# Side-chain swaps in a minibinder against an ASCH domain-containing protein

The target is an ASCH domain-containing protein from Chloroflexota, and the sequence used may be one domain of it. The site spans a β-sheet face that mixes charged and hydrophobic side chains, together with neighbouring loops. The binder is an 83-residue miniprotein. All structures and binding outcomes described here are predicted by computation, and none has been measured.

Target sequence: MNDPVAYLDAIKLRLIASPIIAEYRIVKERATRTDGYLRVRATLVNGDSLELVEAFERGRSEIVVLDYRHQWMDAVQSRLRRRWDGAPHHPELSGFPHHVHAENEEHVIAGHPMSILAILDELERLT

Starting binder: QQQQQQQRYLEAYLERLERYERRLLRAKNGEDDDDDDDDDGGSFDADEVEFLRWMPISDPDPNNPLYSQLQAAYERLLAIVAQ

Predicted starting complex, target first:
Amino acid sequence: MNDPVAYLDAIKLRLIASPIIAEYRIVKERATRTDGYLRVRATLVNGDSLELVEAFERGRSEIVVLDYRHQWMDAVQSRLRRRWDGAPHHPELSGFPHHVHAENEEHVIAGHPMSILAILDELERLT
Amino acid sequence: QQQQQQQRYLEAYLERLERYERRLLRAKNGEDDDDDDDDDGGSFDADEVEFLRWMPISDPDPNNPLYSQLQAAYERLLAIVAQ
Repeated sequence: MNDPVAYLDAIKLRLIASPIIAEYRIVKERATRTDGYLRVRATLVNGDSLELVEAFERGRSEIVVLDYRHQWMDAVQSRLRRRWDGAPHHPELSGFPHHVHAENEEHVIAGHPMSILAILDELERLT
Repeated sequence: QQQQQQQRYLEAYLERLERYERRLLRAKNGEDDDDDDDDDGGSFDADEVEFLRWMPISDPDPNNPLYSQLQAAYERLLAIVAQ
């Protein structure tokens, strides 16, 4: 599947179906035949906060993730649990530009590309 | 190697911002060929443009002209979506 509109709908269905999402709000959504953008704020069933941001485009046979920033915070949004992002800020790490901030902003480790769908799968394993 | 890889990423990002700009200006000017184009619906807003700004420009190098070009491209996009 490579349709940005259908992809956006698939993400929404995945959010509804996820056992770890207590509630979510779409901050902004946009999809055309060529690309799209989604920003979601969610509360996890454990009370933690999650913000999901993904820009994506139509590939030949699949959706290509262009940019993302996924941030998981504690319930009062004072402590970072993890942030996955692909901003080109850490050229010294393997897997550039993908990286993860673990437990605080300064602790950065190598990452890999992460769609919203992949984040939901990962969080269901971690929590 | 690290600097070359980051440079290539920033070049690709600038090309993407410029592609978005051309698409938005074509739509604004009515220059689209409806027979050959997909409906791009390329209506960005300030939320998405701010996210696009966040990605490349946090630690600019004044000796690398790409950073000033990225900033200029971002400002042109922001001006278009603010209209």

Binder helix 1 runs from target P91 and F96 toward target L66 and D67. A long, aspartate-rich loop leads into helix 2, which lies across the target sheet near Y37. Each variant is made from the current lead and compared with it, beginning with the starting binder. Swaps always refer to binder residues.

## Helix 1 and the connecting loops

With Q2M/R19E/P56R, the modelled interaction is essentially unchanged. Binder M2 rests against target P91 and E92 as the glutamine did, and position 19 has no lasting contact with either charge. Binder R56 forms a salt bridge with target D67, while target P88 trades contact with binder Y9 for binder Y13. The new ion pair brings no net gain in this combination, and the starting binder remains the lead.

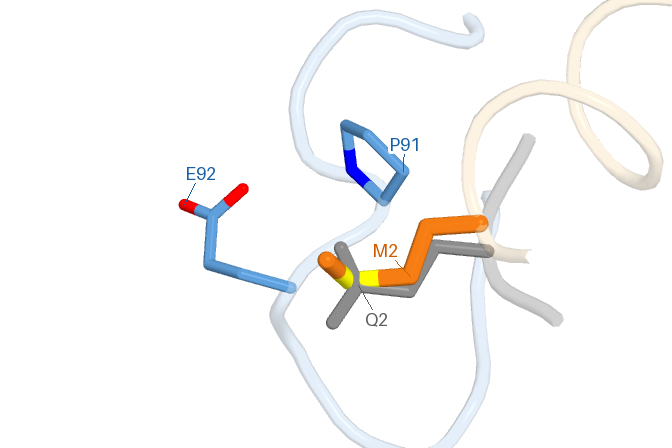
Q2M beside target P91 and E92, with the old side chain in gray, the new one in orange and target residues in blue. The close-ups each come from a single predicted structure, whose polar contacts are dashed; the text follows the consensus of the predictions, so the two can differ.

G41V gives a better predicted binder and becomes the current lead. The glycine only grazes target T32, and the valine makes no persistent contact. The gains lie nearby: binder D37 meets target R33, and target K28 gains a hydrogen bond from the backbone of binder S43 and a contact with binder D47. Valine allows fewer backbone conformations than glycine, so it may help by settling the loop.

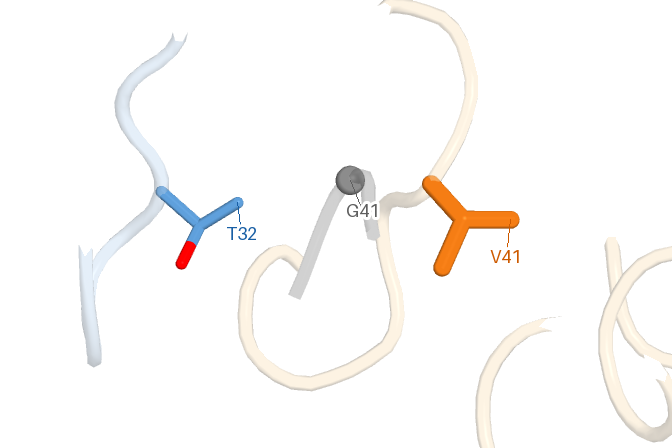
G41V shown with target T32.

## The surface around target K28, R30 and Y37

The modelled interaction gets much weaker with Y13W/Y20W/E48D, and the binder can no longer be placed reliably. In the lead, binder Y13 hydrogen-bonds to target D67, binder Y20 is peripheral, and binder E48 pairs with target R30 while lying against target Y37. Aspartate keeps the charge with less reach, and the tryptophans add bulk, but these effects cannot be separated.

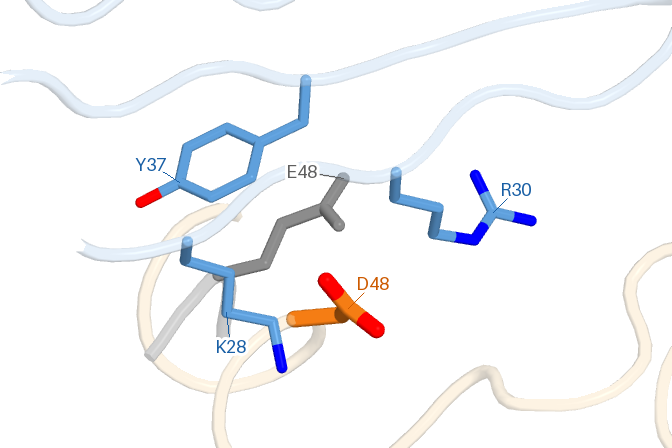
E48D with target K28, R30 and Y37.

E48N alone makes a far poorer predicted binder, again without a dependable binding mode. Asparagine is neutral and shorter than glutamate, so it cannot reproduce the salt bridge to target R30 and may cover less of target Y37. This single swap suggests that position 48 anchors helix 2 to the sheet.

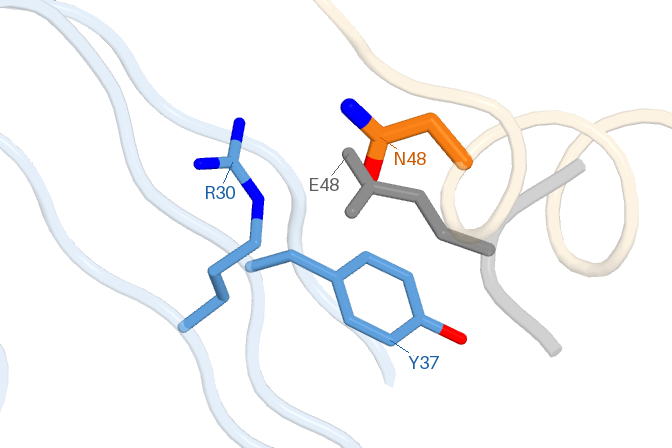
E48N beside target R30 and Y37.

Q5M/D38E/F44Y also weakens the modelled interaction sharply. Binder M5 still meets target F96, and binder Y44 still lies against target R30. Binder E38 only brushes target R33 and T34, where the aspartate sat against T34, and binder R23 moves away from the like charge of target R30. These modest changes do not explain so large a loss.

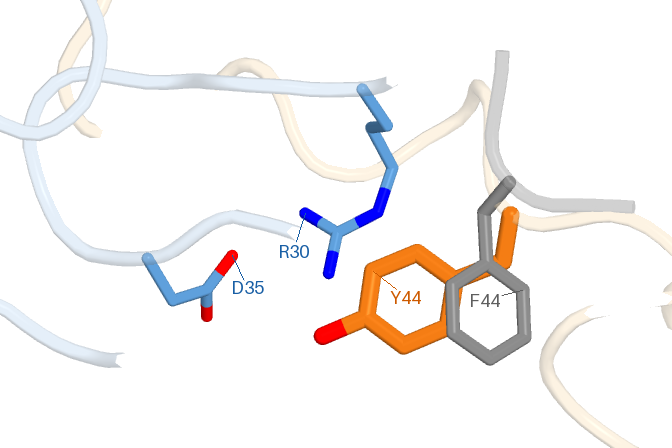
F44Y with target R30 and D35.

The R16N/F44L/E48V variant is a much poorer predicted binder, with no trustworthy placement. It removes the arginine that pairs with target D67 and contacts target L66, as well as both the aromatic ring and the carboxylate that meet target R30. Each loss is plausibly harmful, and their shares are unknown.

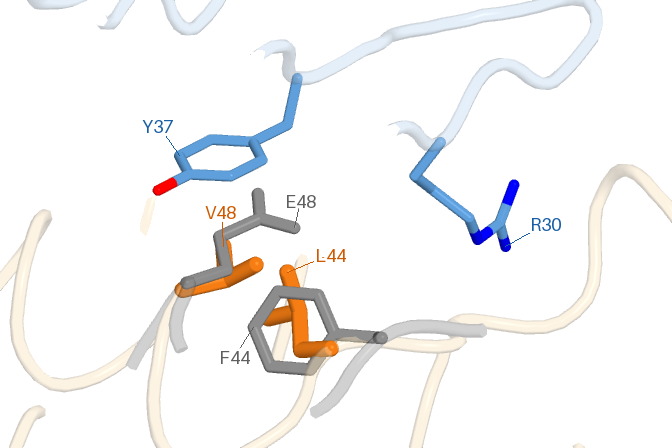
E48V and F44L with target R30 and Y37.

For L10V/S43T/D45E, the modelled interaction becomes much weaker. Binder position 10 loses a marginal contact with target P88, and binder E45 retains the salt bridge to target K28. The backbone hydrogen bond from binder position 43 to that lysine disappears, leaving T43 grazing target R30. A β-branched residue could disturb the loop here, although the threonine is not tested alone. G41V remains the only swap carried forward.

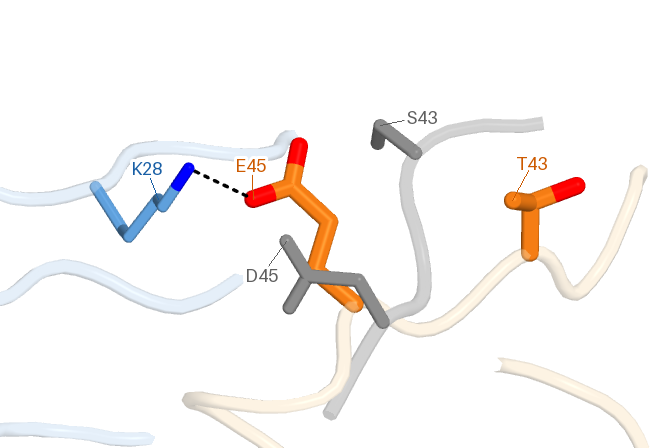
S43T and D45E near target K28, with the old binder laid onto the new pose.

## The sheet edge and the loop around target H89

The modelled interaction gets stronger with Q2P/D40V/M55Q, which becomes the current lead. Binder P2 keeps the contact with target P91 but lets go of target E92. Whereas binder D40 only skimmed target T32, V40 sits against target V5 and T32 and forms a backbone-to-backbone hydrogen bond with target A31. Binder Q55 stays on target D67, exchanges target G86 for A87, and hydrogen-bonds through its backbone to target H89.

Binder D36 also takes over the contact with target R33 from binder D37, adding backbone hydrogen bonds to target T32 and R33. Valine favors extended backbones and nonpolar neighbours, so it may help the loop lie along the sheet edge. The gain nevertheless belongs to the three swaps together.

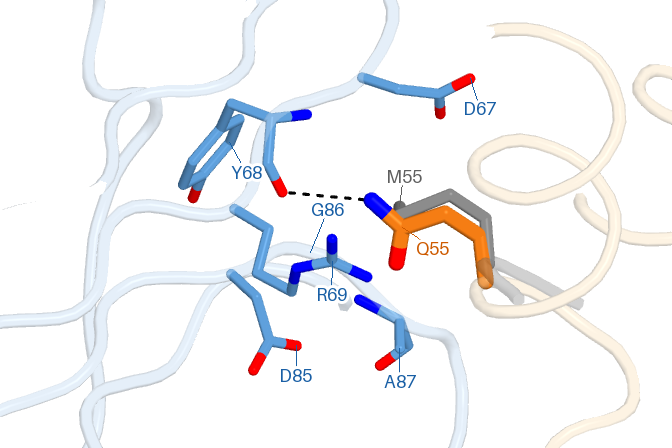
M55Q among target D67, Y68, R69, D85, G86 and A87.

D59A yields a comparable predicted binder and is not retained. Alanine sits against target H89, which the aspartate hardly reached, and binder V41 gains contact with target A31. Neither the lost charge nor the added packing appears to matter much.

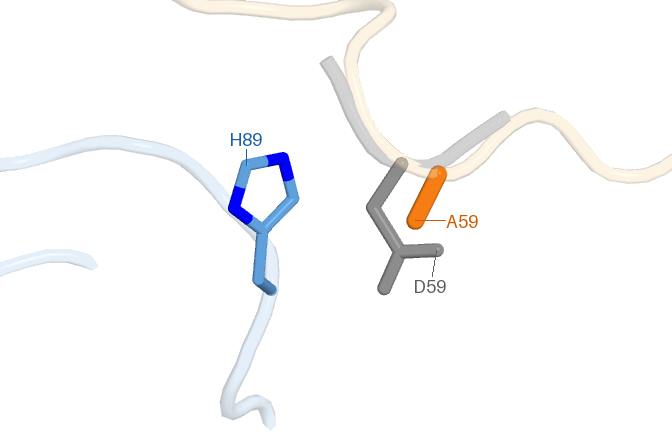
D59A next to target H89.

P2W/R19Y/E48H is a far poorer predicted binder. Binder W2 leaves target P91 and only brushes target L93 and S94, while position 19 remains marginal. Binder H48 keeps contact with target Y37 but lacks the salt bridge to target R30. Helix 1 also loses the contact of binder Q5 with target F96 and the hydrogen bond of binder Q6 to the target P88 backbone. Either the bulky tryptophan or the missing charge could contribute.

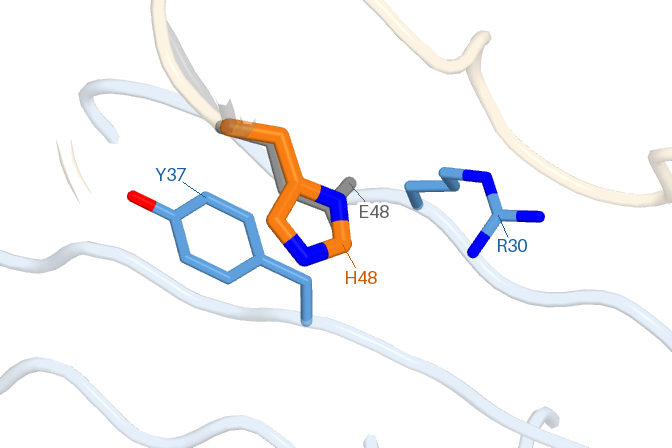
E48H with target R30 and Y37.

S43D leaves the modelled interaction about level, and the lead stands. The hydrogen bond to target K28 persists, as is reasonable for a bond made by the binder backbone. The added negative charge earns no evident benefit from the nearby basic residues.

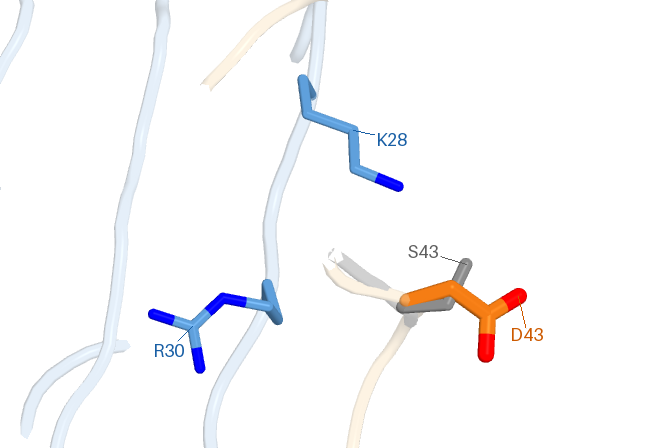
S43D near target K28 and R30.

## Helix contacts around target D67 and the adjoining loop

Y13F makes little difference to the modelled interaction and is not carried forward. Removing the hydroxyl eliminates a hydrogen bond to target D67, and the ring now scarcely contacts that residue. The bond seems dispensable, perhaps because binder Y9 and R16 also engage the same aspartate.

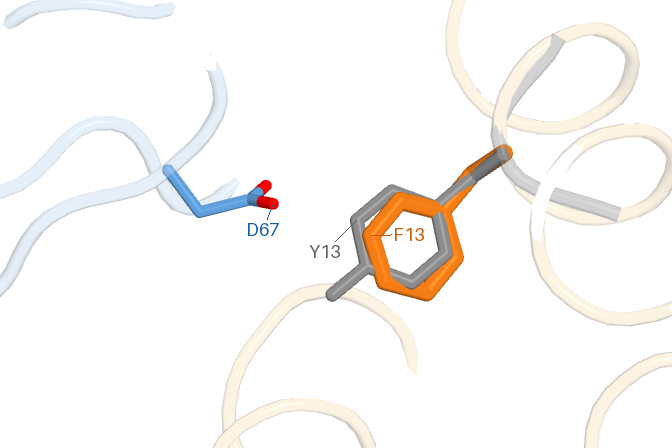
Y13F beside target D67.

With Q6F/Y13N/D45Q, the modelled interaction weakens greatly and the binder's position becomes uncertain. Phenylalanine cannot donate the hydrogen bond that binder Q6 makes to the target P88 backbone. Asparagine removes the ring at position 13, and glutamine removes the charge that pairs with target K28. No one swap can be assigned the loss.

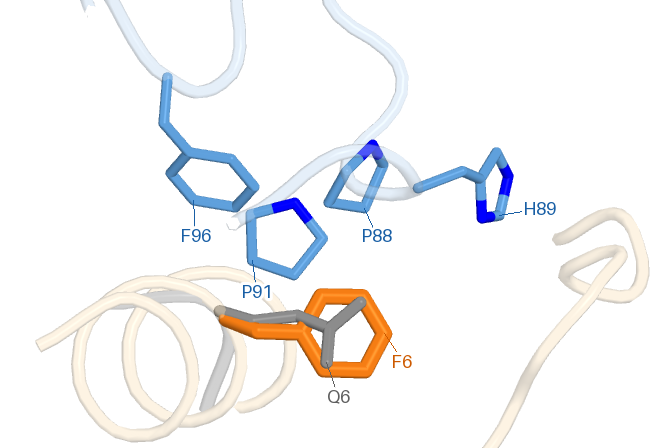
Q6F with target P88, H89, P91 and F96, the variant laid onto the earlier design's pose.

Q6W/D39N/F51I produces a much poorer predicted binder that lacks a well-defined placement. Binder Q6 is again replaced by a large aromatic residue, while binder D39 had only glancing contacts. In the lead, binder F51 lies across target Y37, V53, D67, Y68 and R69. The smaller, branched isoleucine probably covers this broad patch less well, though its effect is not isolated.

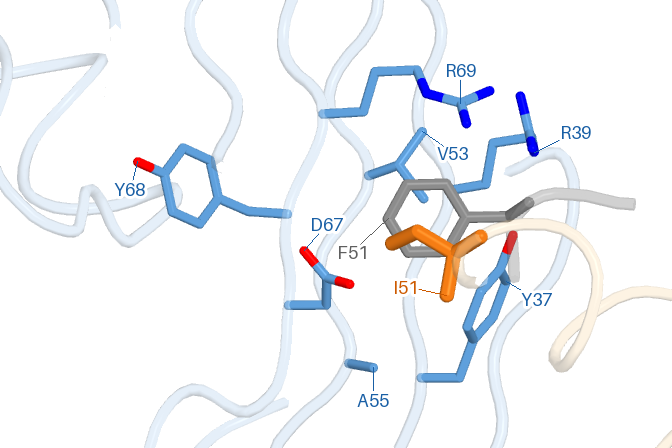
F51I with target Y37, R39, V53, A55, D67, Y68 and R69.

Y9W makes the modelled interaction far weaker. Tryptophan keeps the contacts with target P88 and P97 and adds target F96, but loses the tyrosine's hydrogen bond to target D67. Farther away, binder D36 releases target T32 and R33. The larger ring may shift the binder's seating, so the cost need not come from the missing hydrogen bond alone.

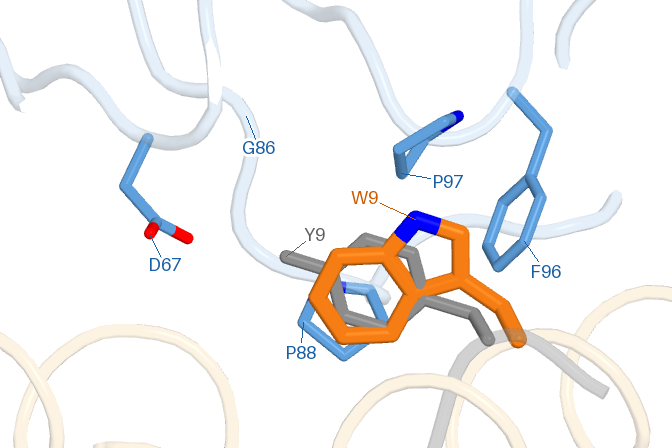
Y9W among target D67, G86, P88, F96 and P97.

## The acidic loop and helix 2

The D38A variant is about as good a predicted binder as the lead, which stays in place. Both side chains merely skirt target A31, T32 and R33, and binder V41 picks up contact with target A31. This aspartate appears to contribute little.

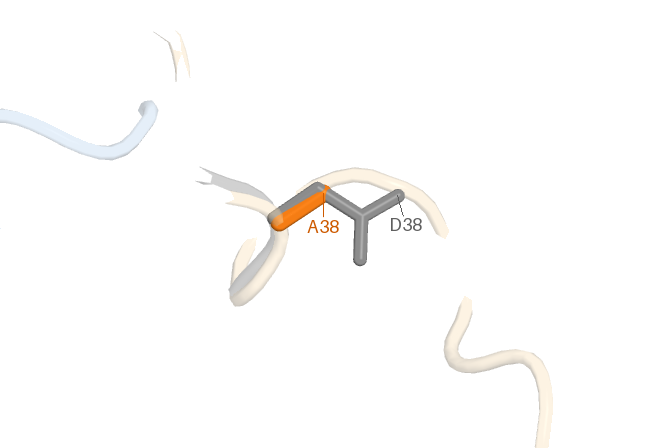
D38A, with no target residue close enough to be drawn.

E48V by itself gives a much poorer predicted binder. Valine still touches target Y37, but the salt bridge to target R30 is gone, as are the backbone hydrogen bonds of binder D36. Binder Y9 gains contact with target F96, binder Y20 meets target L66, and binder R19 pairs with target E57, yet these do not compensate. Together with E48N, this points to a need for glutamate's charge and reach.

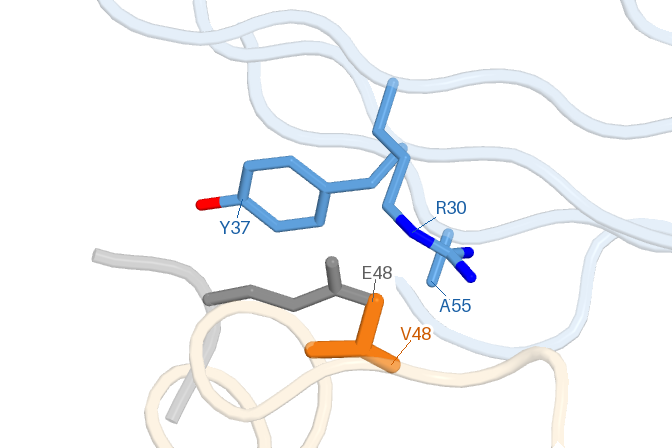
E48V with target R30, Y37 and A55.

## What the target asks of a binder

The best design overall carries Q2P/D40V/G41V/M55Q. It is a far better predicted binder than the start, and its interface is modelled with confidence. In this design, binder V41 lies against target V5, L8 and E29 and shares a backbone hydrogen bond with target A31.

Final binder: QPQQQQQRYLEAYLERLERYERRLLRAKNGEDDDDDDDDVVGSFDADEVEFLRWQPISDPDPNNPLYSQLQAAYERLLAIVAQ

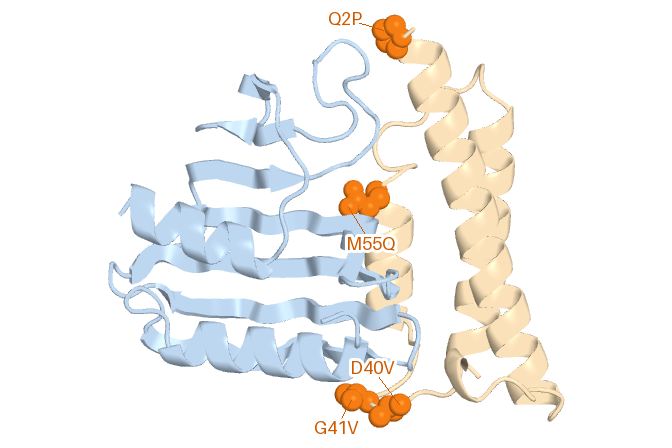
The whole final complex, with the target in pale blue, the binder in pale orange and side chains that differ from the start as orange spheres.

The predictions most clearly favor glutamate at binder position 48, facing target R30, and tyrosine over tryptophan at position 9, between target D67 and the prolines P88 and P97. They also favor valine over glycine at binder position 41. Together with V40, it gives the acidic loop a nonpolar stretch whose backbone pairs with the target's sheet edge.

Other preferences rest on modelled contacts and combined swaps. These suggest keeping aromatic binder F51 and W54 on the sheet and adjoining loop, binder F44 against target R30, and a hydrogen-bond donor such as Q6 at the target P88 backbone. Charges are matched by binder R16 at target D67, binder D45 at target K28 and binder D47 at target R39.

The predictions tolerate alanine at binder positions 38 and 59, aspartate at 43 and phenylalanine at 13. They disfavor shortening or neutralizing binder E48, and every variant that adds a tryptophan to helix 1 is a much poorer predicted binder, although only Y9W tests this alone.